# Tuning a minibinder against a Caldilineae phosphatase domain

The surface covered by this 85-residue minibinder was a cluster of loops and a neighbouring helical patch, mixing charged side chains with an exposed tryptophan and smaller nonpolar groups. It belonged to a phosphotyrosine protein phosphatase I domain-containing protein from Caldilineae.

Target sequence: MPTILLICTANQCRSPLAEGLLQRELSARGLDDWCVASAGAWAEDGRAADRRSQAVAAEWGVDLSGHRARRVDEMLLAQADVVLCMERGHEEALRLEFPALATRLHLFSELGGLRYDIADPVRGNMDDFRALRRDLQRLIEVGMARLVAWGEGPHPPAPLFRG

Starting binder: MKKKLRLIVHFLPFINPYLSPEEAREIAAKFAKKLGAVAVENEDGYPDLYFPDVEGDGKPKKFTELSEELKRKIVKARRKILEEE

Computed backbone of the complex, before any changes:
């Protein structure tokens, strides 16, 4: 049963929204046995999802009202078959702290075949949050085959750091 | 001879953006102490980290733009700060 862990900074805006959207899409494709979770590199445990993320999720029939933020740790990372980071900074920091788990780490944008940061709309308005939802939905839709391959495939051994 | 510019690191995109300026300053001070940096105020009233012993170009840097050595120090400092909570 593959487990996908989504990482952003606070686990209040981007990753809870992505979690709900991804779980819905997995279920729609008959992959109900896949688990999706989210956490934040610098989250404060117990915080609710951003009300704007809740609103844009609800426009799409996704209920985030029960979300409670959690800080990422080694246990969560070790339980995940795939870790999707919103930003390169998240990915790099986690690789440095947990090098044994590096092969599981990807950027969320890699679902679309590229590598770039998913911008945090926290300082923006509702249009920025709707744009975030659309971007996440598009990446999930186009990247499902890639995501399934990551979740079901064997992980290659982590490369040793070469000088 | 021109004055040497020092490294400035953006703190907020690096740390939880839901923090108030006061909360951000408190955490930035903890990071600054562990890293040998100084918390300084940016245009938005939030802290950046100023490194008096590290040469820079005067432009605030993101985490991904830092040397590997400094990245490792920052990750270690974060872990220690979280353990002190």
């Amino acid at each position: 049963m593959p487990t996908i862990l989504l990482i952003c900074t606070a686990n209040q805006c981007r990753s809870p929204l992505a979690e709900g959207l991804l779980q819905r899409e997995l279920s729609a494709r008959g992959l109900d046995d896949w688990c999706v979770a989210s956490a934040g590199a610098w989250a404060e445990d117990g915080r609710a999802a951003d009300r704007r993320s809740q609103a844009v999720a609800a426009e799409w029939g996704v209920d985030l009202s029960g979300h409670r933020a959690r800080r990422v740790d080694e246990m969560l990372l070790a339980q995940a078959d795939v870790v999707l980071c919103m930003e390169r900074g998240h990915e790099e920091a986690l690789r440095l702290e947990f090098p044994a788990l590096a092969t599981r780490l990807h950027l969320f944008s890699e679902l679309g075949g590229l590598r770039y940061d998913i911008a945090d709309p926290v300082r923006g308005n509702m249009d920025d949050f709707r744009a975030l939802r659309r971007d996440l939905q598009r990446l999930i839709e186009v990247g499902m085959a890639r995501l399934v391959a990551w979740g079901e495939g064997p992980h290659p051994p982590a490369p040793l750091f070469r000088g | 001879m021109k004055k040497k510019l020092r490294l400035i690191v953006h703190f907020l995109p690096f740390i939880n953006p839901y923090l108030s300026p006061e909360e951000a300053r408190e955490i930035a001070a903890k990071f600054a102490k562990k890293l040998g940096a100084v918390a300084v105020e940016n245009e938005d009233g939030y802290p950046d980290l100023y490194f008096p012993d590290v040469e820079g170009d005067g432009k605030p840097k993101k985490f991904t733009e830092l040397s590997e050595e400094l990245k490792r120090k920052i990750v270690k400092a974060r872990r220690k700060i979280l353990e002190e909570e």

Binder N16, P17 and Y18 lay against the target's loops, while F63, T64 and part of binder helix 2 covered the patch around target E92 and L96. That helix continued past target W42 toward R71. Every structure and effect on binding here came from computation, not experiment. Each mutant was built on, and compared with, the working design, meaning the best one so far.

## 1. R78M

The R78M mutant was predicted to bind far less tightly than the starting design. In binder helix 2, R78 had hydrogen-bonded to the backbone of target A41, rested against W42 and formed a salt bridge with E97. Methionine is long but can supply neither polar interaction, a plausible reason why the mutant had no reliable docked arrangement.

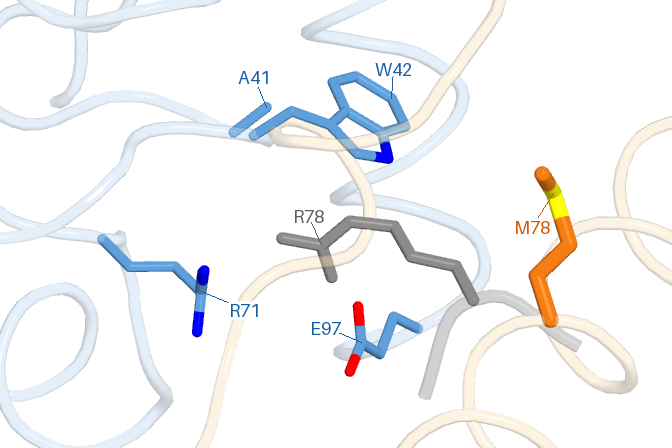
R78M laid onto the earlier pose, with the old side chain gray, the new one orange and target A41, W42, R71 and E97 blue. Dashes in these pictures mark polar contacts in a single prediction; some don't hold up in repeat predictions, and the text doesn't count them.

## 2. A24Q

On this prediction, A24Q made binding stronger. Neither alanine nor glutamine at this helix 1 position kept a steady contact with the target. Elsewhere, binder D44 gained a backbone hydrogen bond to target R123, binder Y46 settled against the same arginine, and binder R79 formed a salt bridge with target E97. The benefit therefore seemed indirect. A24Q was carried forward in the working design.

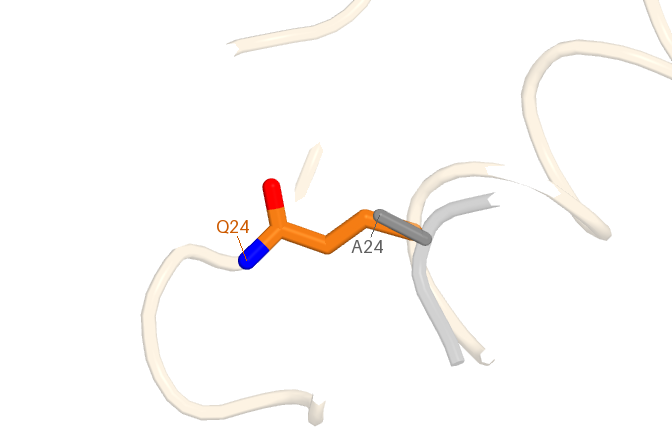
A24Q, with no target residue near enough to draw.

## 3. E23K

E23K roughly matched the working design in predicted binding and was not kept. Binder E23, in helix 1, had sat close to the like-charged target E44. Lysine removed that pairing but found no steady partner, so reversing the charge did not buy a salt bridge.

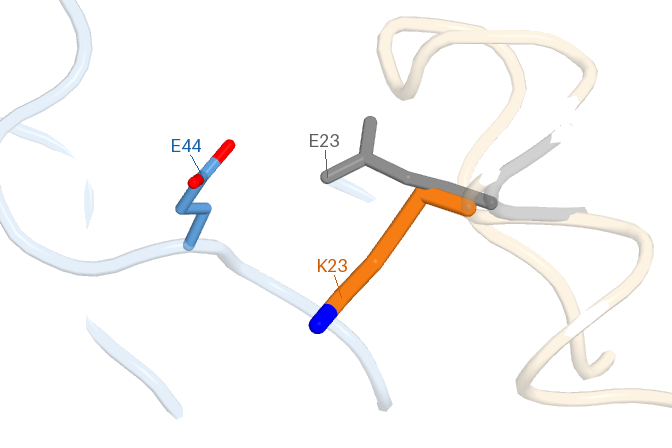
E23K beside target E44.

## 4. F14I

With F14I, recognition of the target was expected to deteriorate sharply. This binder loop phenylalanine had nestled against target A41, W42 and A93, whereas isoleucine only grazed W42. Contacts from binder P13 to target G89 and binder D44 to target R123 also went. The shorter, branched side chain probably could not fill the space occupied by the ring.

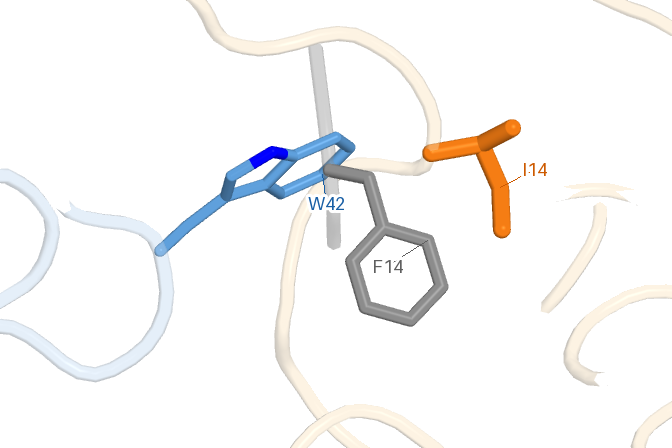
F14I near target W42, with the old binder laid onto the new pose.

## 5. E23D

The modelled complex with E23D held together far less tightly than the working design's. Aspartate made no steady contact, and the close approach to target E44 disappeared. Binder P13 lost its backbone hydrogen bond to target T9 and its contact with G89, while binder D44 traded its backbone hydrogen bond to target R123 for packing and a salt bridge. Aspartate suits helices less well than glutamate or lysine, so it may have disturbed helix 1 and the preceding loop.

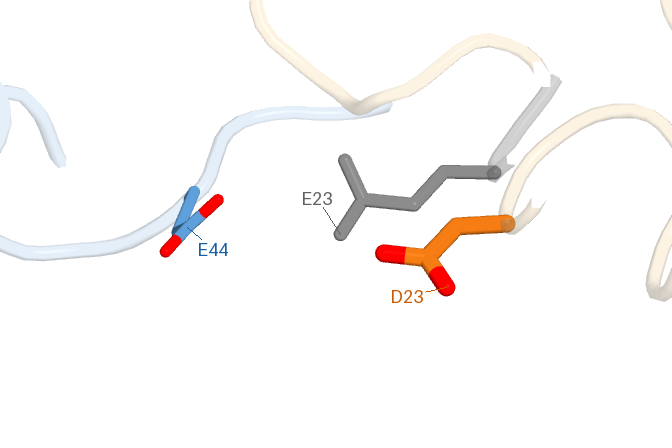
E23D with target E44.

## 6. L82E

L82E made predicted binding weaker. Binder L82, late in helix 2, had leaned on target W42 and R71. Glutamate formed a salt bridge with R71 but gave up the tryptophan, suggesting that an ion pair did not repay the lost nonpolar contact.

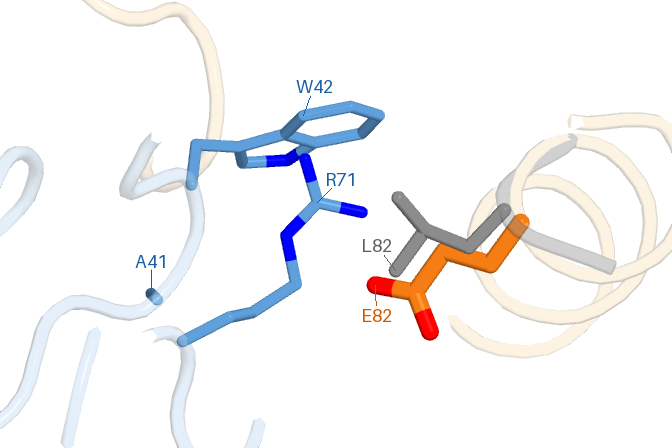
L82E with target A41, W42 and R71.

## 7. Y46E

Y46E fell far short of the working design in computed binding. On binder strand 2, Y46 had both hydrogen-bonded to and lain against target R123. Glutamate made a salt bridge instead, but the binder shifted, losing the contact from its P13 to target G89 and the backbone hydrogen bond from its D44 to R123. The new charge pair may have come at the expense of the wider fit.

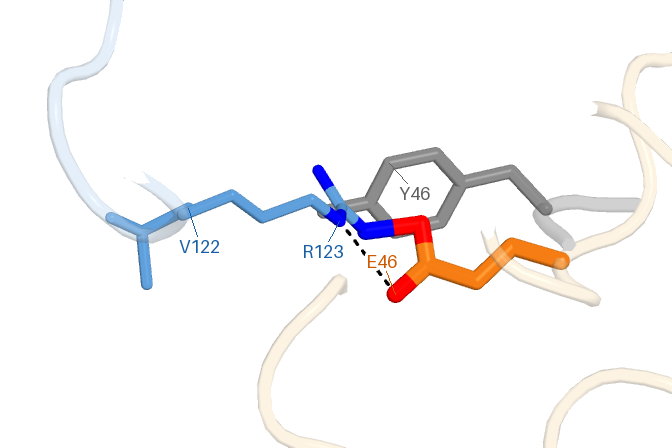
Y46E with target V122 and R123.

## 8. I81N

I81N was predicted to impair recognition severely. Binder I81, in helix 2, had sat against target W42, and the asparagine mutant could not be placed on the target with confidence. A small polar amide was presumably a poor substitute for hydrocarbon beside the indole ring.

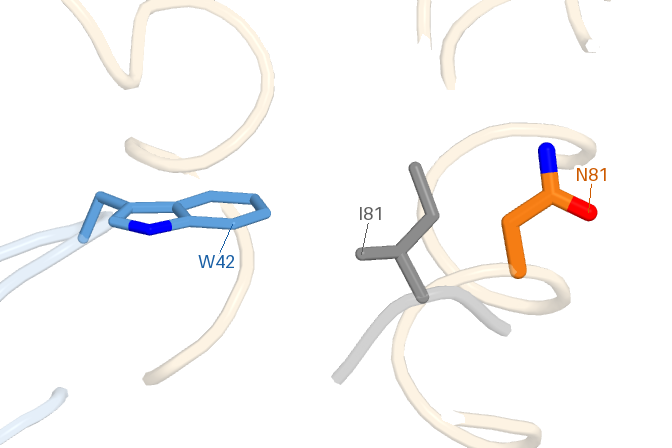
I81N laid onto the earlier pose, next to target W42.

## 9. R78S

The R78S mutant was modelled as binding much less tightly than the working design. No dependable pose emerged, so its new contacts were unknown. Serine can form hydrogen bonds, but it is uncharged and was probably too short to span target A41, W42 and E97 as arginine had.

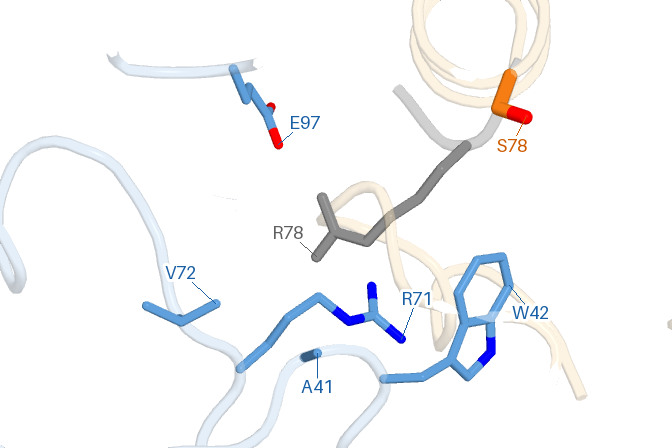
R78S laid onto the earlier pose, with target A41, W42, R71, V72 and E97.

## 10. E85I

E85I made essentially no difference to predicted binding and was not adopted. The binder's terminal glutamate had formed a salt bridge with target R71, while isoleucine held no lasting contact. That bridge apparently contributed little, as is common for exposed ion pairs at chain ends.

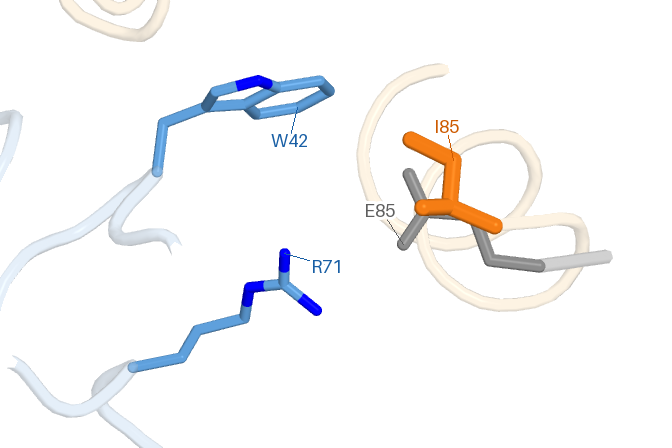
E85I with target W42 and R71.

## 11. Y18L

Y18L badly underperformed the working design in the prediction. From its binder loop, Y18 had touched target A10, Q12, C13, D50 and V122, with a hydrogen bond to D50 and a backbone hydrogen bond to R47. Leucine retained only the packing against Q12 and V122. This site seemed to need tyrosine's reach, its hydroxyl, or both.

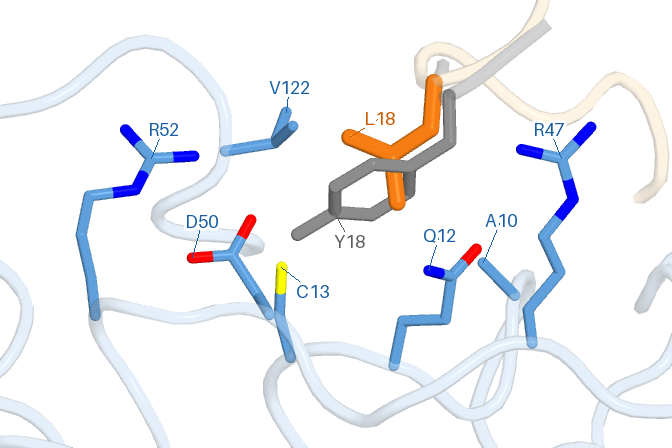
Y18L among target A10, Q12, C13, R47, D50, R52 and V122.

## 12. R78W

With R78W, modelled recognition worsened greatly. The mutant had no trustworthy placement on the target. Tryptophan offers ample surface for target W42, but it has no charge for E97, and its rigid ring may have been unable to reproduce arginine's hydrogen bond to A41.

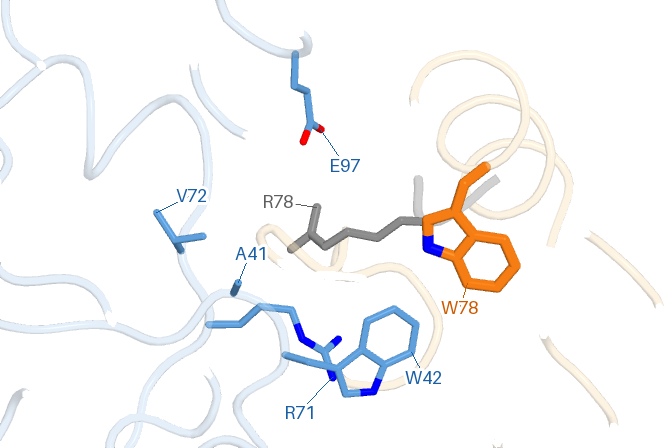
R78W laid onto the earlier pose, with target A41, W42, R71, V72 and E97.

## 13. R78Q

The R78Q complex was predicted to be far weaker than the working design's. Again the pose was uncertain. Glutamine can donate hydrogen bonds, but it is neutral and shorter than arginine. Together with methionine, serine and tryptophan, it suggested that bridging target A41, W42 and E97 took arginine's combination of length, donors and charge.

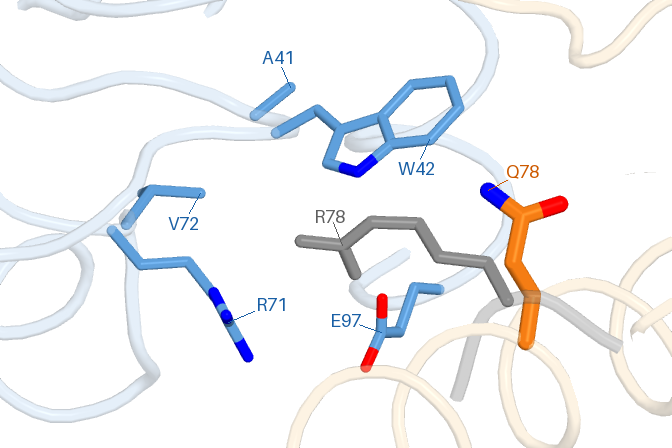
R78Q with target A41, W42, R71, V72 and E97.

## 14. Y46L

Y46L strengthened predicted binding and joined A24Q in the working design. Leucine only brushed target R123, giving up tyrosine's hydrogen bond and closer packing, and the salt bridge from binder R79 to target E97 vanished too. These contacts did not explain the gain. They did suggest that Y46E had suffered from what glutamate introduced, more than from losing tyrosine.

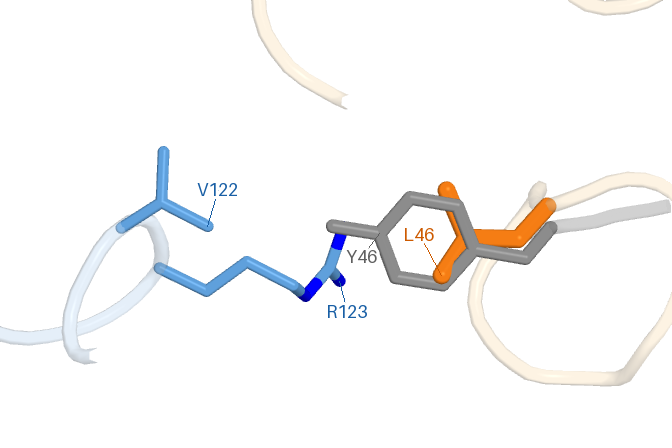
Y46L with target V122 and R123.

## 15. T64S

T64S trailed the updated working design in computed binding. Binder T64, in a loop, had contacted target R88 and E92, but serine reached only R88. Threonine's extra methyl group probably supplied useful packing against this helical patch.

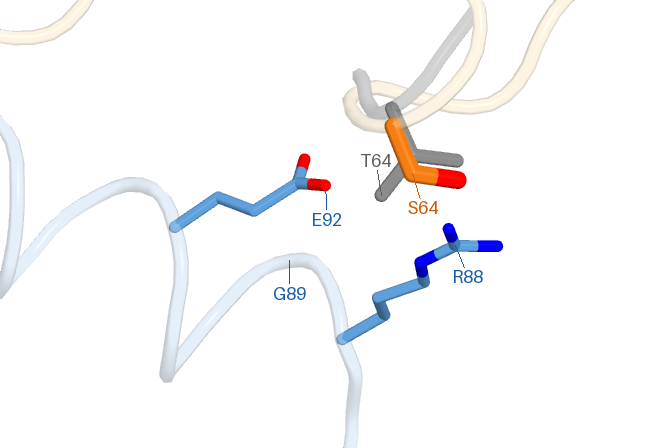
T64S with target R88, G89 and E92.

## 16. I8V

With I8V, recognition was expected to decline. Neither residue at this binder loop position touched the target consistently, so the contacts offered no explanation. Removing a carbon may have loosened the binder's own packing.

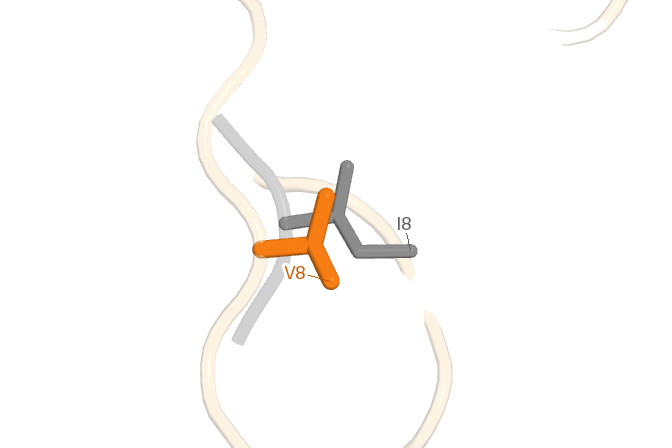
I8V, with no target residue close enough to show.

## The resulting design and what the target favored

The best design overall carried A24Q and Y46L. It was predicted to bind far better than the start, with a confidently modelled interface.

Final binder: MKKKLRLIVHFLPFINPYLSPEEQREIAAKFAKKLGAVAVENEDGLPDLYFPDVEGDGKPKKFTELSEELKRKIVKARRKILEEE

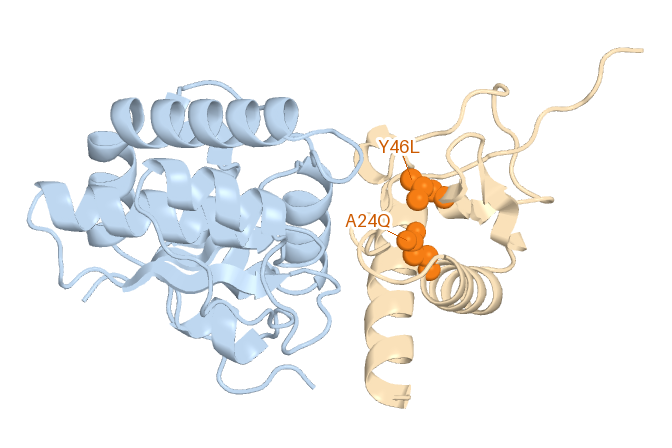
The whole final complex, with the target pale blue, the binder pale orange and the A24Q and Y46L side chains as orange spheres.

The predictions favored three anchors on the binder: arginine at 78 to link target A41, W42 and E97, tyrosine at 18 to reach target D50 and the surrounding loops, and phenylalanine at 14 against target W42 and A93. They also favored nonpolar side chains at binder 81 and 82 to cover that tryptophan, and threonine over serine at 64. Binder Q24, L46 and I8 were preferred despite little or no direct contact, so positions outside the main interface deserved attention too.

The changes to avoid, on these predictions, were replacing the anchors, putting polar groups in place of the nonpolar cover on target W42, and placing aspartate at binder 23. New salt bridges were no guarantee either: the glutamates at binder 46 and 82 each found a target arginine, yet both weakened predicted binding.